Client: The target is an acyltransferase from Leptospira, possibly just one domain of it.

Target sequence: MGRLYLYGADGEIRIGNDCSINTNVVVGGSGGLISIGNDVLIGPNVVLRTADHGTELGELMRKQRHKRGTIIIEDDVWIASNVVVTKDVKISVGSVIAAGAVVTRDTEPYSVNAGIPAKKIGMRRK

Starting minibinder: HHGGRELRFELDLSRPDEVIVRPHLSPSEDPPTDEEVLDQIREIARRIRRAGRESRVMATLQLLLAVAQEAFPDLDLAAVERVRREFQ

In silico complex, binder last:
């Protein structure tokens, strides 16, 4: 049987202070940048995907190059359980991502975001 | 046994305000055992602690275990949990 080699990309993970990262977090699509600021809370079963397959017509997707990117999680962010974050997303300072959301676009600072795809549903309250 | 692949982590502590880890997954004719992978992660956690950056030890550990579990789906989960408990 021929071997399939999956090269782990030359990715990078940067981690600030006082983060709490829970169990069963998946870092997928290796080879991108994951940057995590300070005082970040990441709940269980969160998926951080830094890469996608190419989807151009005319070639099988399994043969297309991965498109790699970044995930930036700024300070004081709370990502609740079972969230998926896709590549090239900035979760801005103070954002809350509700459980089960799929985050495909940047969030606004101090926003509360939910759903598939995630949308702002409010702001953090005083 | 990990299917002809090797996972190595490069730790970069040159900046005082962050911990940087660079995973490298490559083909290997002599792939590591579960314990060899987990020992590498233990050593990274110890290096962070020895550098006086205690607040980053557990968060870094959790992310490295996540990377290892993604790279090696058959990684012994009981062994993973023992590593996690060692640093709690």
């Amino acid at each position: 049987m021929g071997r399939l080699y999956l090269y782990g990309a030359d990715g990078e993970i940067r981690i600030g202070n006082d983060c709490s990262i829970n169990t069963n977090v998946v870092v997928g699509g290796s080879g991108g940048l994951i940057s995590i600021g300070n005082d970040v809370l990441i709940g269980p079963n969160v998926v951080l995907r830094t890469a996608d397959h190419g989807t151009e017509l005319g070639e099988l997707m399994r043969k297309q190059r991965h498109k790699r990117g970044t995930i930036i999680i700024e300070d004081d962010v709370w990502i609740a359980s079972n969230v998926v974050v896709t590549k090239d997303v900035k979760i801005s300072v103070g954002s809350v991502i509700a459980a089960g959301a799929v985050v495909t676009r940047d969030t606004e600072p101090y926003s509360v975001n939910a759903g598939i795809p995630a949308k702002k549903i409010g702001m953090r309250r005083k | 046994h990990h299917g002809g692949r090797e996972l190595r982590f490069e730790l970069d502590l040159s900046r005082p305000d962050e911990v940087i880890v660079r995973p490298h997954l490559s083909p290997s004719e002599d792939p590591p055992t579960d314990e060899e992978v987990l020992d590498q992660i233990r050593e990274i956690a110890r290096r962070i602690r020895r550098a006086g950056r205690e607040s980053r030890v557990m968060a870094t550990l959790q992310l490295l275990l996540a990377v290892a579990q993604e790279a090696f789906p058959d990684l012994d989960l009981a062994a993973v949990e023992r590593v996690r408990r060692e640093f709690q």

Consultant: The structures and binding outcomes discussed here all come from prediction, not measurement.

Client: The binder's Leu25, on its second strand, grazes the target's Leu6 and Tyr7. Would Leu25→Pro be a stronger or a weaker candidate for binding?

Consultant: Weaker, the prediction says, and it cannot place this candidate on the target with confidence. Proline restricts the backbone and has no amide hydrogen to donate, so it may disturb the strand. The starting design remains the running best.

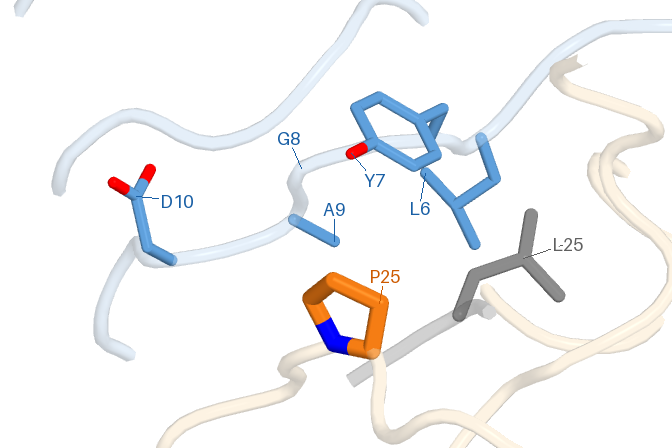
Leu25→Pro near the target's Leu6 to Asp10, with the old side chain gray, the new one orange and target residues blue. In every panel, a dashed line is a polar contact in that particular model; only those that persist from model to model count as bonds in the text.

Client: Leu63, on the binder's second helix, rests against the target's Ile15 and Ile21. Does Leu63→Met reduce the binder's hold?

Consultant: No, the predicted hold becomes firmer. Met63 keeps those contacts and also reaches the target's Ile13, Ile34 and Ile36. Its longer, unbranched side chain probably threads further into this hydrophobic cluster. The gain comes despite the loss of a salt bridge between the binder's Glu70 and the target's Arg49. This becomes the running best.

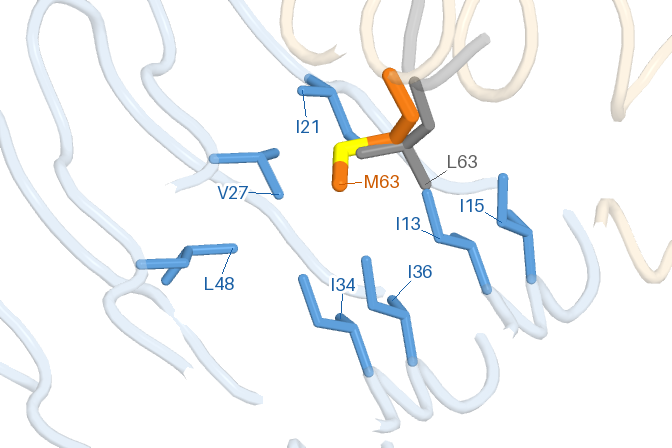
Leu63→Met among the target's Ile13, Ile15, Ile21, Ile34 and Ile36.

Client: With Met63 nestled among those target isoleucines, should we expect Met63→Phe to improve the binder?

Consultant: No, expect a decline. Phe63 picks up the target's Val27 and Leu48 but loses Ile34, while the binder's Leu25 settles against the target's Tyr7. A rigid ring may follow the contours of the cluster less well than a flexible chain. Met63 stays.

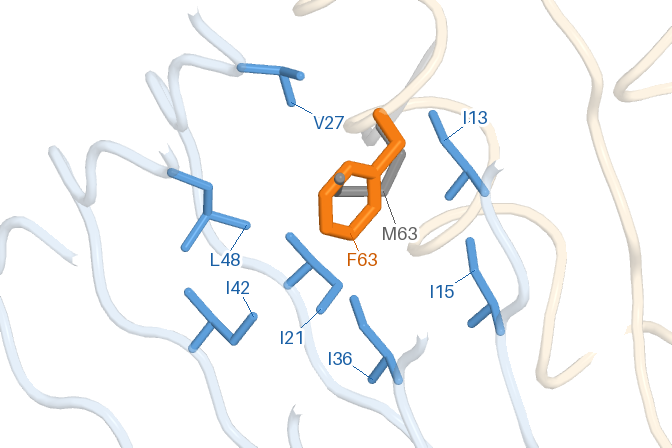
Met63→Phe with the target's Ile13, Ile15, Ile21, Val27, Ile36 and Leu48.

Client: In the running best, the binder's Leu25 only brushes the target's Leu6, Tyr7 and Gly8. Is Leu25→Ser stronger or weaker?

Consultant: Neither; predicted binding is about equivalent. Ser25 makes a hydrogen bond involving backbone with the target's Asp10, to no net benefit. Since serine is tolerated, the trouble with proline probably lies in its backbone and not in losing leucine. We keep Leu25.

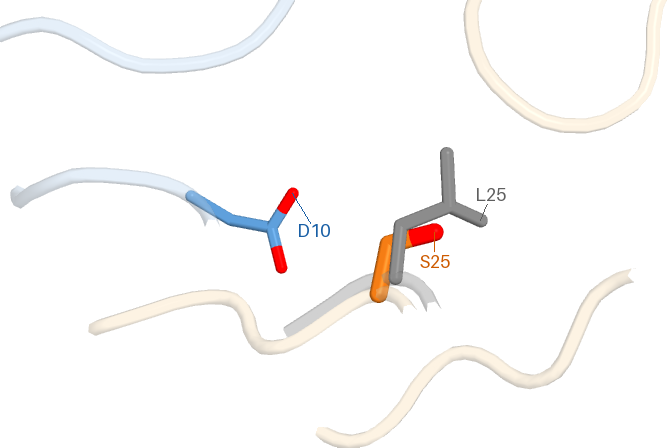
Leu25→Ser beside the target's Asp10.

Client: On the binder's second helix, Ala59 sits against the target's Cys19 and Ile21, and Glu70 against its Val27. Does Ala59→Leu + Glu70→Leu loosen the hold?

Consultant: Yes, the predicted hold is greatly reduced, and no reliable binding arrangement emerges. Leucine may be too bulky for the space alanine occupies, but this pair cannot tell us which mutation is responsible. Neither is kept.

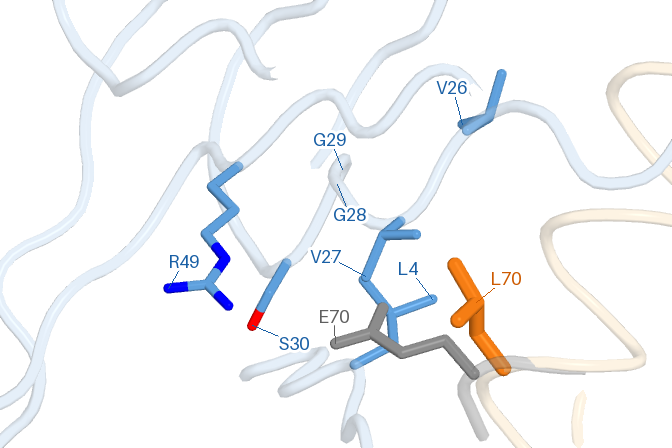
Glu70→Leu near the target's Val26, Val27, Gly28 and Arg49.

Client: Arg15, in a binder loop, lies close to the target's Arg14, which is also positive. If we introduce Arg15→Lys, should the binder improve?

Consultant: No, expect no meaningful change. Lys15 has no persistent contact with the target. The mutation preserves the positive charge at what looks like a peripheral position, which may explain the indifference. Arg15 stays.

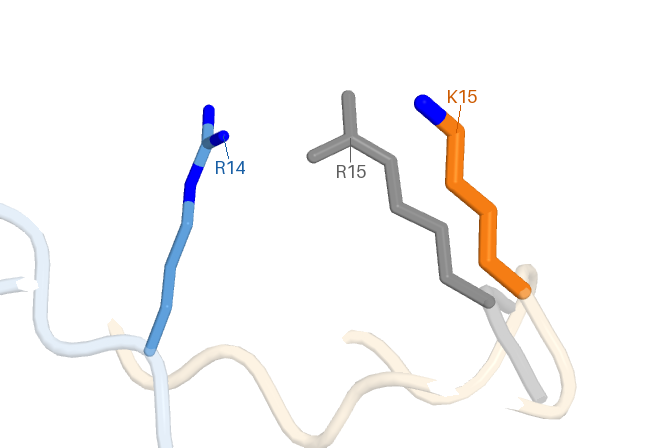
Arg15→Lys near the target's Arg14.

Client: Pro23, on the binder's second strand, makes only glancing contact with the target's Ala9 and Gly11. Would Pro23→Ile bind more strongly or more weakly?

Consultant: More strongly, according to the prediction. Ile23 forms a backbone-to-backbone hydrogen bond with the target's Gly11 and lies against Gly11 and Ile13. Replacing proline supplies an amide hydrogen, and isoleucine's branched side chain suits a strand. That likely extends the pairing between binder and target strands while adding hydrophobic contact. This is the new running best.

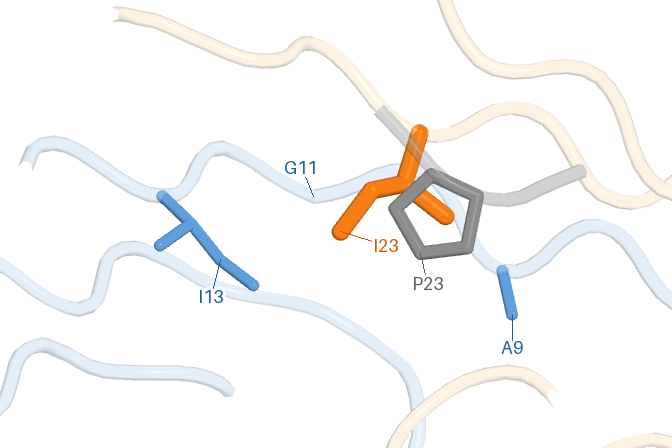
Pro23→Ile with the target's Ala9, Gly11 and Ile13.

Client: Further along that strand, the binder's Pro27 just skims the target's Leu6. Does Pro27→Ala weaken the hold?

Consultant: No, the predicted hold is essentially unaffected. Ala27 makes no lasting target contact, although the binder's His24 gains a hydrogen bond to the target's Asp10. Removing a proline seems to help only where the replacement has something to engage. Pro27 is retained.

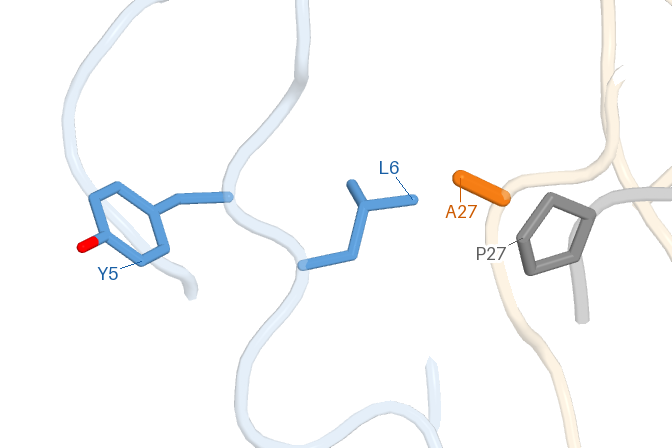
Pro27→Ala near the target's Tyr5 and Leu6.

Client: Gln62, on the binder's second helix, leans on the target's Ile21 and hydrogen-bonds to its backbone. Should we expect an improvement from Gln62→Leu?

Consultant: No, a decline is expected. Leu62 still touches Ile21, but its side chain cannot make the hydrogen bond. Even a hydrophobic target residue has a polar backbone, and glutamine probably earns its place by satisfying it. We keep Gln62.

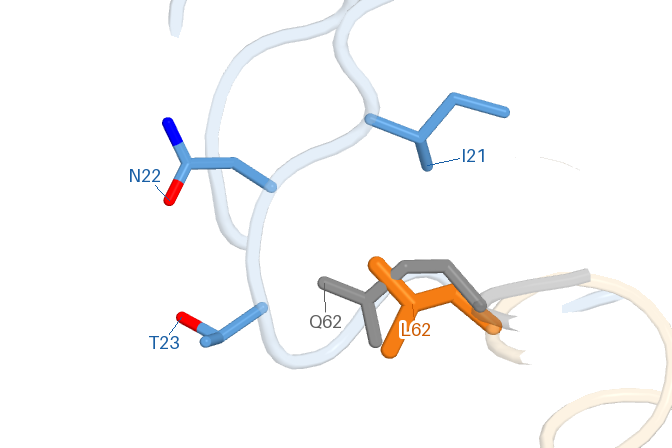
Gln62→Leu beside the target's Ile21, Asn22 and Thr23.

Client: Glu18, in the loop before the binder's second strand, lies against the target's Arg14 and forms a salt bridge with it. Is Glu18→Gly a stronger or a weaker candidate?

Consultant: Weaker, as modelled. Gly18 loses Arg14 and only grazes the target's Ile15, while the binder's His24 gains a hydrogen bond to the target's Asp10. Glycine offers no side chain and may make the entry to the strand too flexible. The lost charge need not be the cause. The mutation is dropped.

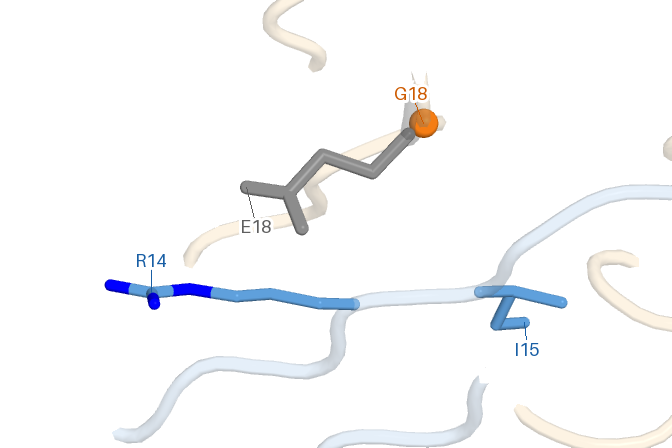
Glu18→Gly with the target's Arg14 and Ile15.

Client: Ser55, on the binder's second helix, hydrogen-bonds to the target's Asn17 and touches its Asp18. Does Ser55→Tyr reduce the hold?

Consultant: Yes, the predicted hold falls sharply. Tyr55 rests on Asn17 without the hydrogen bond, and the binder's Arg56 loses its contacts with the target's Gly16 and Asn17, including a hydrogen bond to the Gly16 backbone. New contacts from the binder's His24, Leu25 and Ala66 do not compensate. The large ring probably pushes this part of the helix away from the target loop. Ser55 stays.

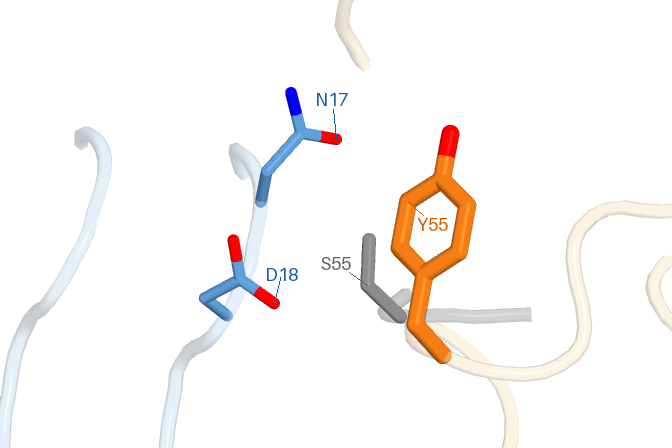
Ser55→Tyr beside the target's Asn17 and Asp18.

Client: The binder's Ala59 still sits against the target's Cys19 and Ile21. If we introduce Ala59→Ile alone, should binding improve?

Consultant: No, expect a steep decline. Ile59 touches the target's Ile15 and Ile21 but no longer Cys19. The binder's Ser55 loses its contacts with the target's Asn17 and Asp18, and Gln62 loses its backbone partner at Ile21, though Met63 and Ala66 gain contacts with the target's Val27 and Val26. Extra bulk seems to wedge the helix out of position, which would also fit the earlier candidate containing Leu59. Ala59 is kept.

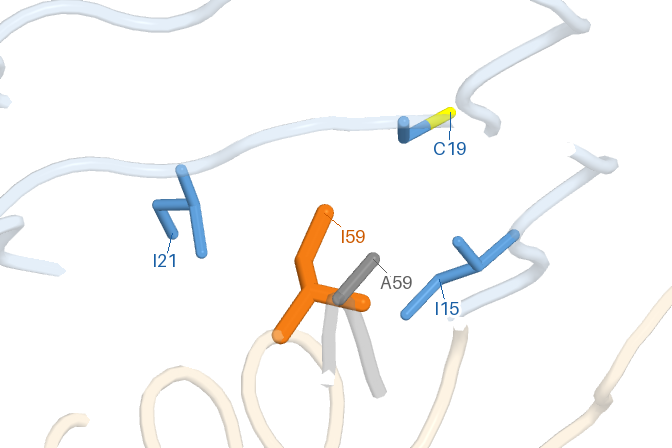
Ala59→Ile with the target's Ile15, Cys19 and Ile21.

Client: Back at the binder's Glu18, with its salt bridge to the target's Arg14, would Glu18→Leu be stronger or weaker?

Consultant: Stronger, the prediction suggests. Leu18 gives up the salt bridge and only lightly touches the target's Ile15 and Gly16, so the contacts do not explain the gain. The salt bridge appears dispensable, and leucine may support the local backbone in a way glycine cannot. This becomes the running best.

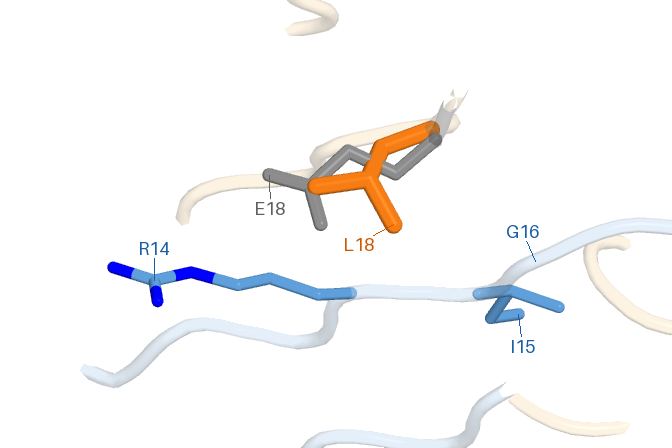
Glu18→Leu near the target's Arg14, Ile15 and Gly16.

Client: Val19, on the binder's second strand, shares a backbone hydrogen bond with the target's Ile15, and the binder's Ala59 touches Cys19 and Ile21 on the target. Does Val19→Glu + Ala59→Arg weaken the hold?

Consultant: Yes, the predicted hold is far weaker, and the binder's placement becomes uncertain. Arginine brings bulk and charge to a seemingly tight space, and glutamate favors a strand less than valine does. Either or both could be responsible, and neither is carried forward.

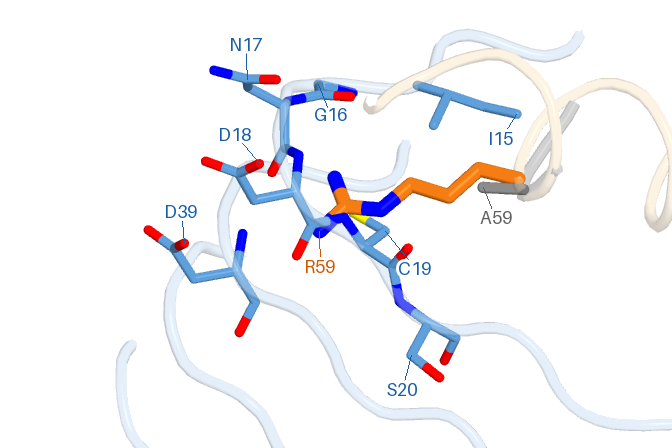
Ala59→Arg, with the variant overlaid on the earlier design's pose, near the target's Ile15 to Ser20 and Asp39.

Client: On the binder's second helix, Arg56 lies against the target's Gly16 and Asn17 and hydrogen-bonds to the Gly16 backbone, while Glu70 touches the target's Val27. Should we expect Arg56→Met + Glu70→Asp to improve things?

Consultant: Yes, improvement is expected. Met56 keeps both contacts without the hydrogen bond, Asp70 still touches Val27, and the binder's Ser55 gains a backbone-to-backbone hydrogen bond with the target's Asp18. The helix may settle more snugly against the target loop, but neither mutation can be credited separately. Both join the running best.

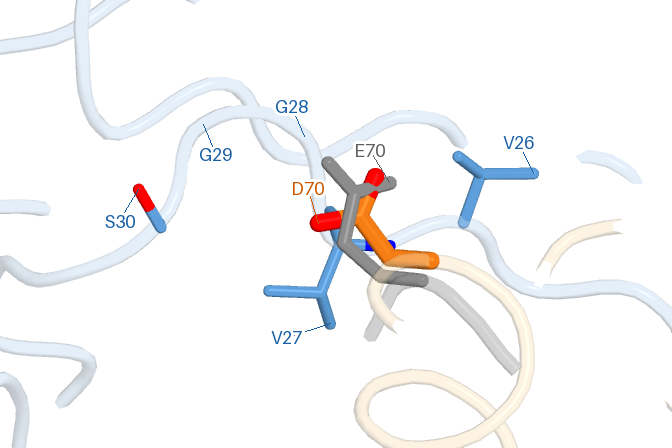
Glu70→Asp beside the target's Val26, Val27 and Gly28.

Client: In this updated design, the binder's Met63 still contacts the target's Ile13, Ile15, Ile21, Ile34 and Ile36. Is Met63→Phe stronger or weaker here?

Consultant: Weaker again, by prediction. Phe63 once more gains the target's Val27 and Leu48 and loses Ile34. The same result in two backgrounds suggests that shape matters here beyond being hydrophobic. Met63 stays.

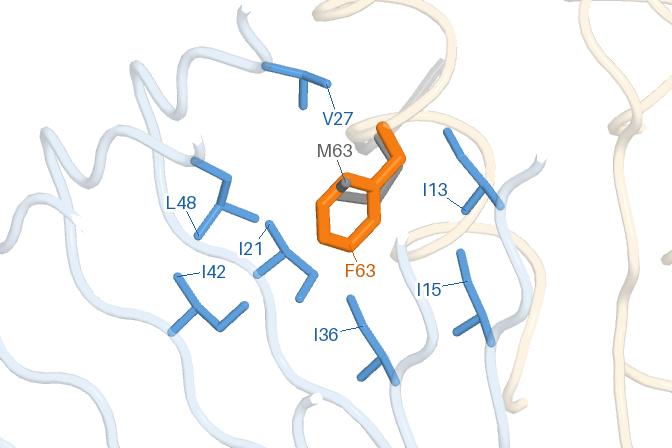
Met63→Phe in the updated design, with the target's Ile13, Ile15, Ile21, Val27, Ile36 and Leu48.

Client: The binder's Val19 pairs through its backbone with the target's Ile15. Does Val19→Phe alone reduce the hold?

Consultant: Yes, the predicted hold is much reduced. Phe19 keeps that hydrogen bond, but the pairing changes further along. The binder's Ile23 and Leu25 lose backbone hydrogen bonds with the target's Asp10, and His24 leaves the target's Ala9. Instead, His24 bonds to Asp10 and Leu25 to the target's Gly8. The bulky ring may shift how the strand sits, though the local contacts do not show how. Val19 is retained.

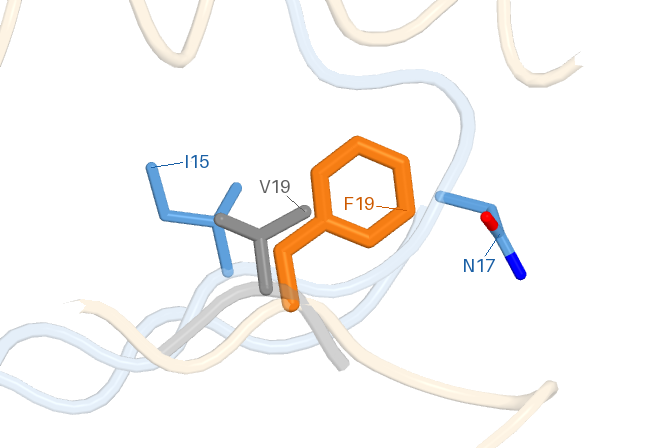
Val19→Phe with the target's Ile15 and Asn17.

Client: Glu29, in a binder loop, has no consistent contact with the target. If we introduce Glu29→Asp, should the binder improve?

Consultant: No, expect no meaningful change. Asp29 also stays clear of the target, and shortening an acidic side chain away from the interface probably alters little. We keep Glu29.

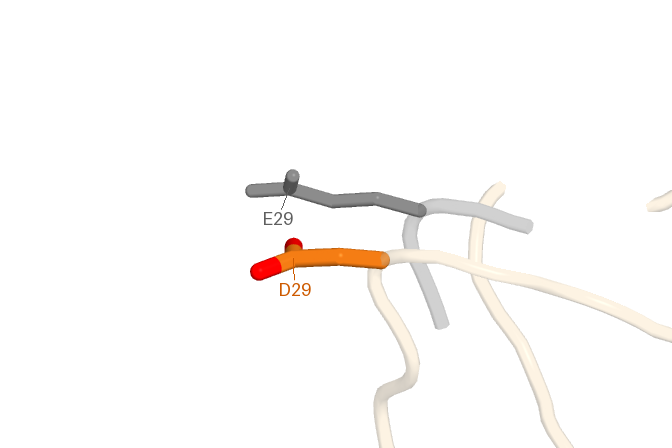
Glu29→Asp, with no target residue close enough to be drawn.

Client: Which design is best overall?

Consultant: The one carrying Glu18→Leu + Pro23→Ile + Arg56→Met + Leu63→Met + Glu70→Asp. It is predicted to bind far better than the starting design, with a confidently modelled interface.

Its sequence: HHGGRELRFELDLSRPDLVIVRIHLSPSEDPPTDEEVLDQIREIARRIRRAGRESMVMATLQMLLAVAQDAFPDLDLAAVERVRREFQ

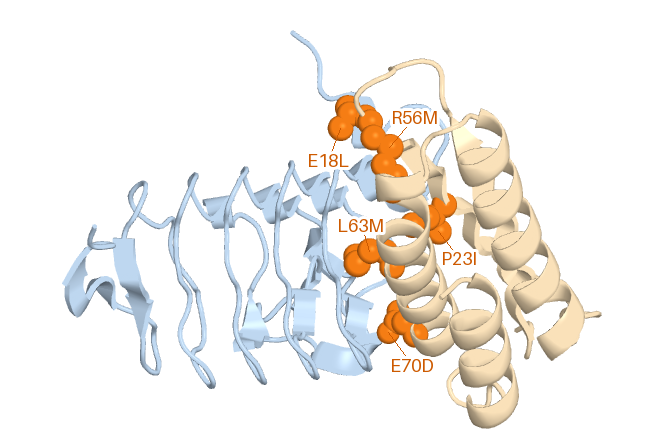
The whole final complex, with the target pale blue, the binder pale orange and side chains that differ from the start as orange spheres.

Client: What does this target want from a binder?

Consultant: The predictions favor a strand and a helix working together. The binder's Val19, Val21 and Ile23 pair through their backbones with the target's Ile15, Ile13, Gly11 and Asp10, and compact, branched side chains suit those positions. Between them, the binder's Ile20 lies against the target's Glu12 and Arg14, and Arg22 forms a salt bridge with Glu12.

On the helix, they favor flexible, hydrophobic methionine at 63 to fill the target's isoleucine cluster, small residues at 55 and 59 where the partners come close, and glutamine at 62 to hydrogen-bond with the backbone of the target's Ile21. The binder's Ala66, Val67 and Asp70 cover the target's Val27. Met56 and Asp70 are supported only as a pair, and Leu18 is favored for reasons that remain unclear.

The predictions argue against proline at binder positions 23 and 25, glycine at 18, leucine at 62, aromatic rings at 19, 55 and 63, and added bulk at 59. They favor close fit and backbone hydrogen bonds over keeping every salt bridge.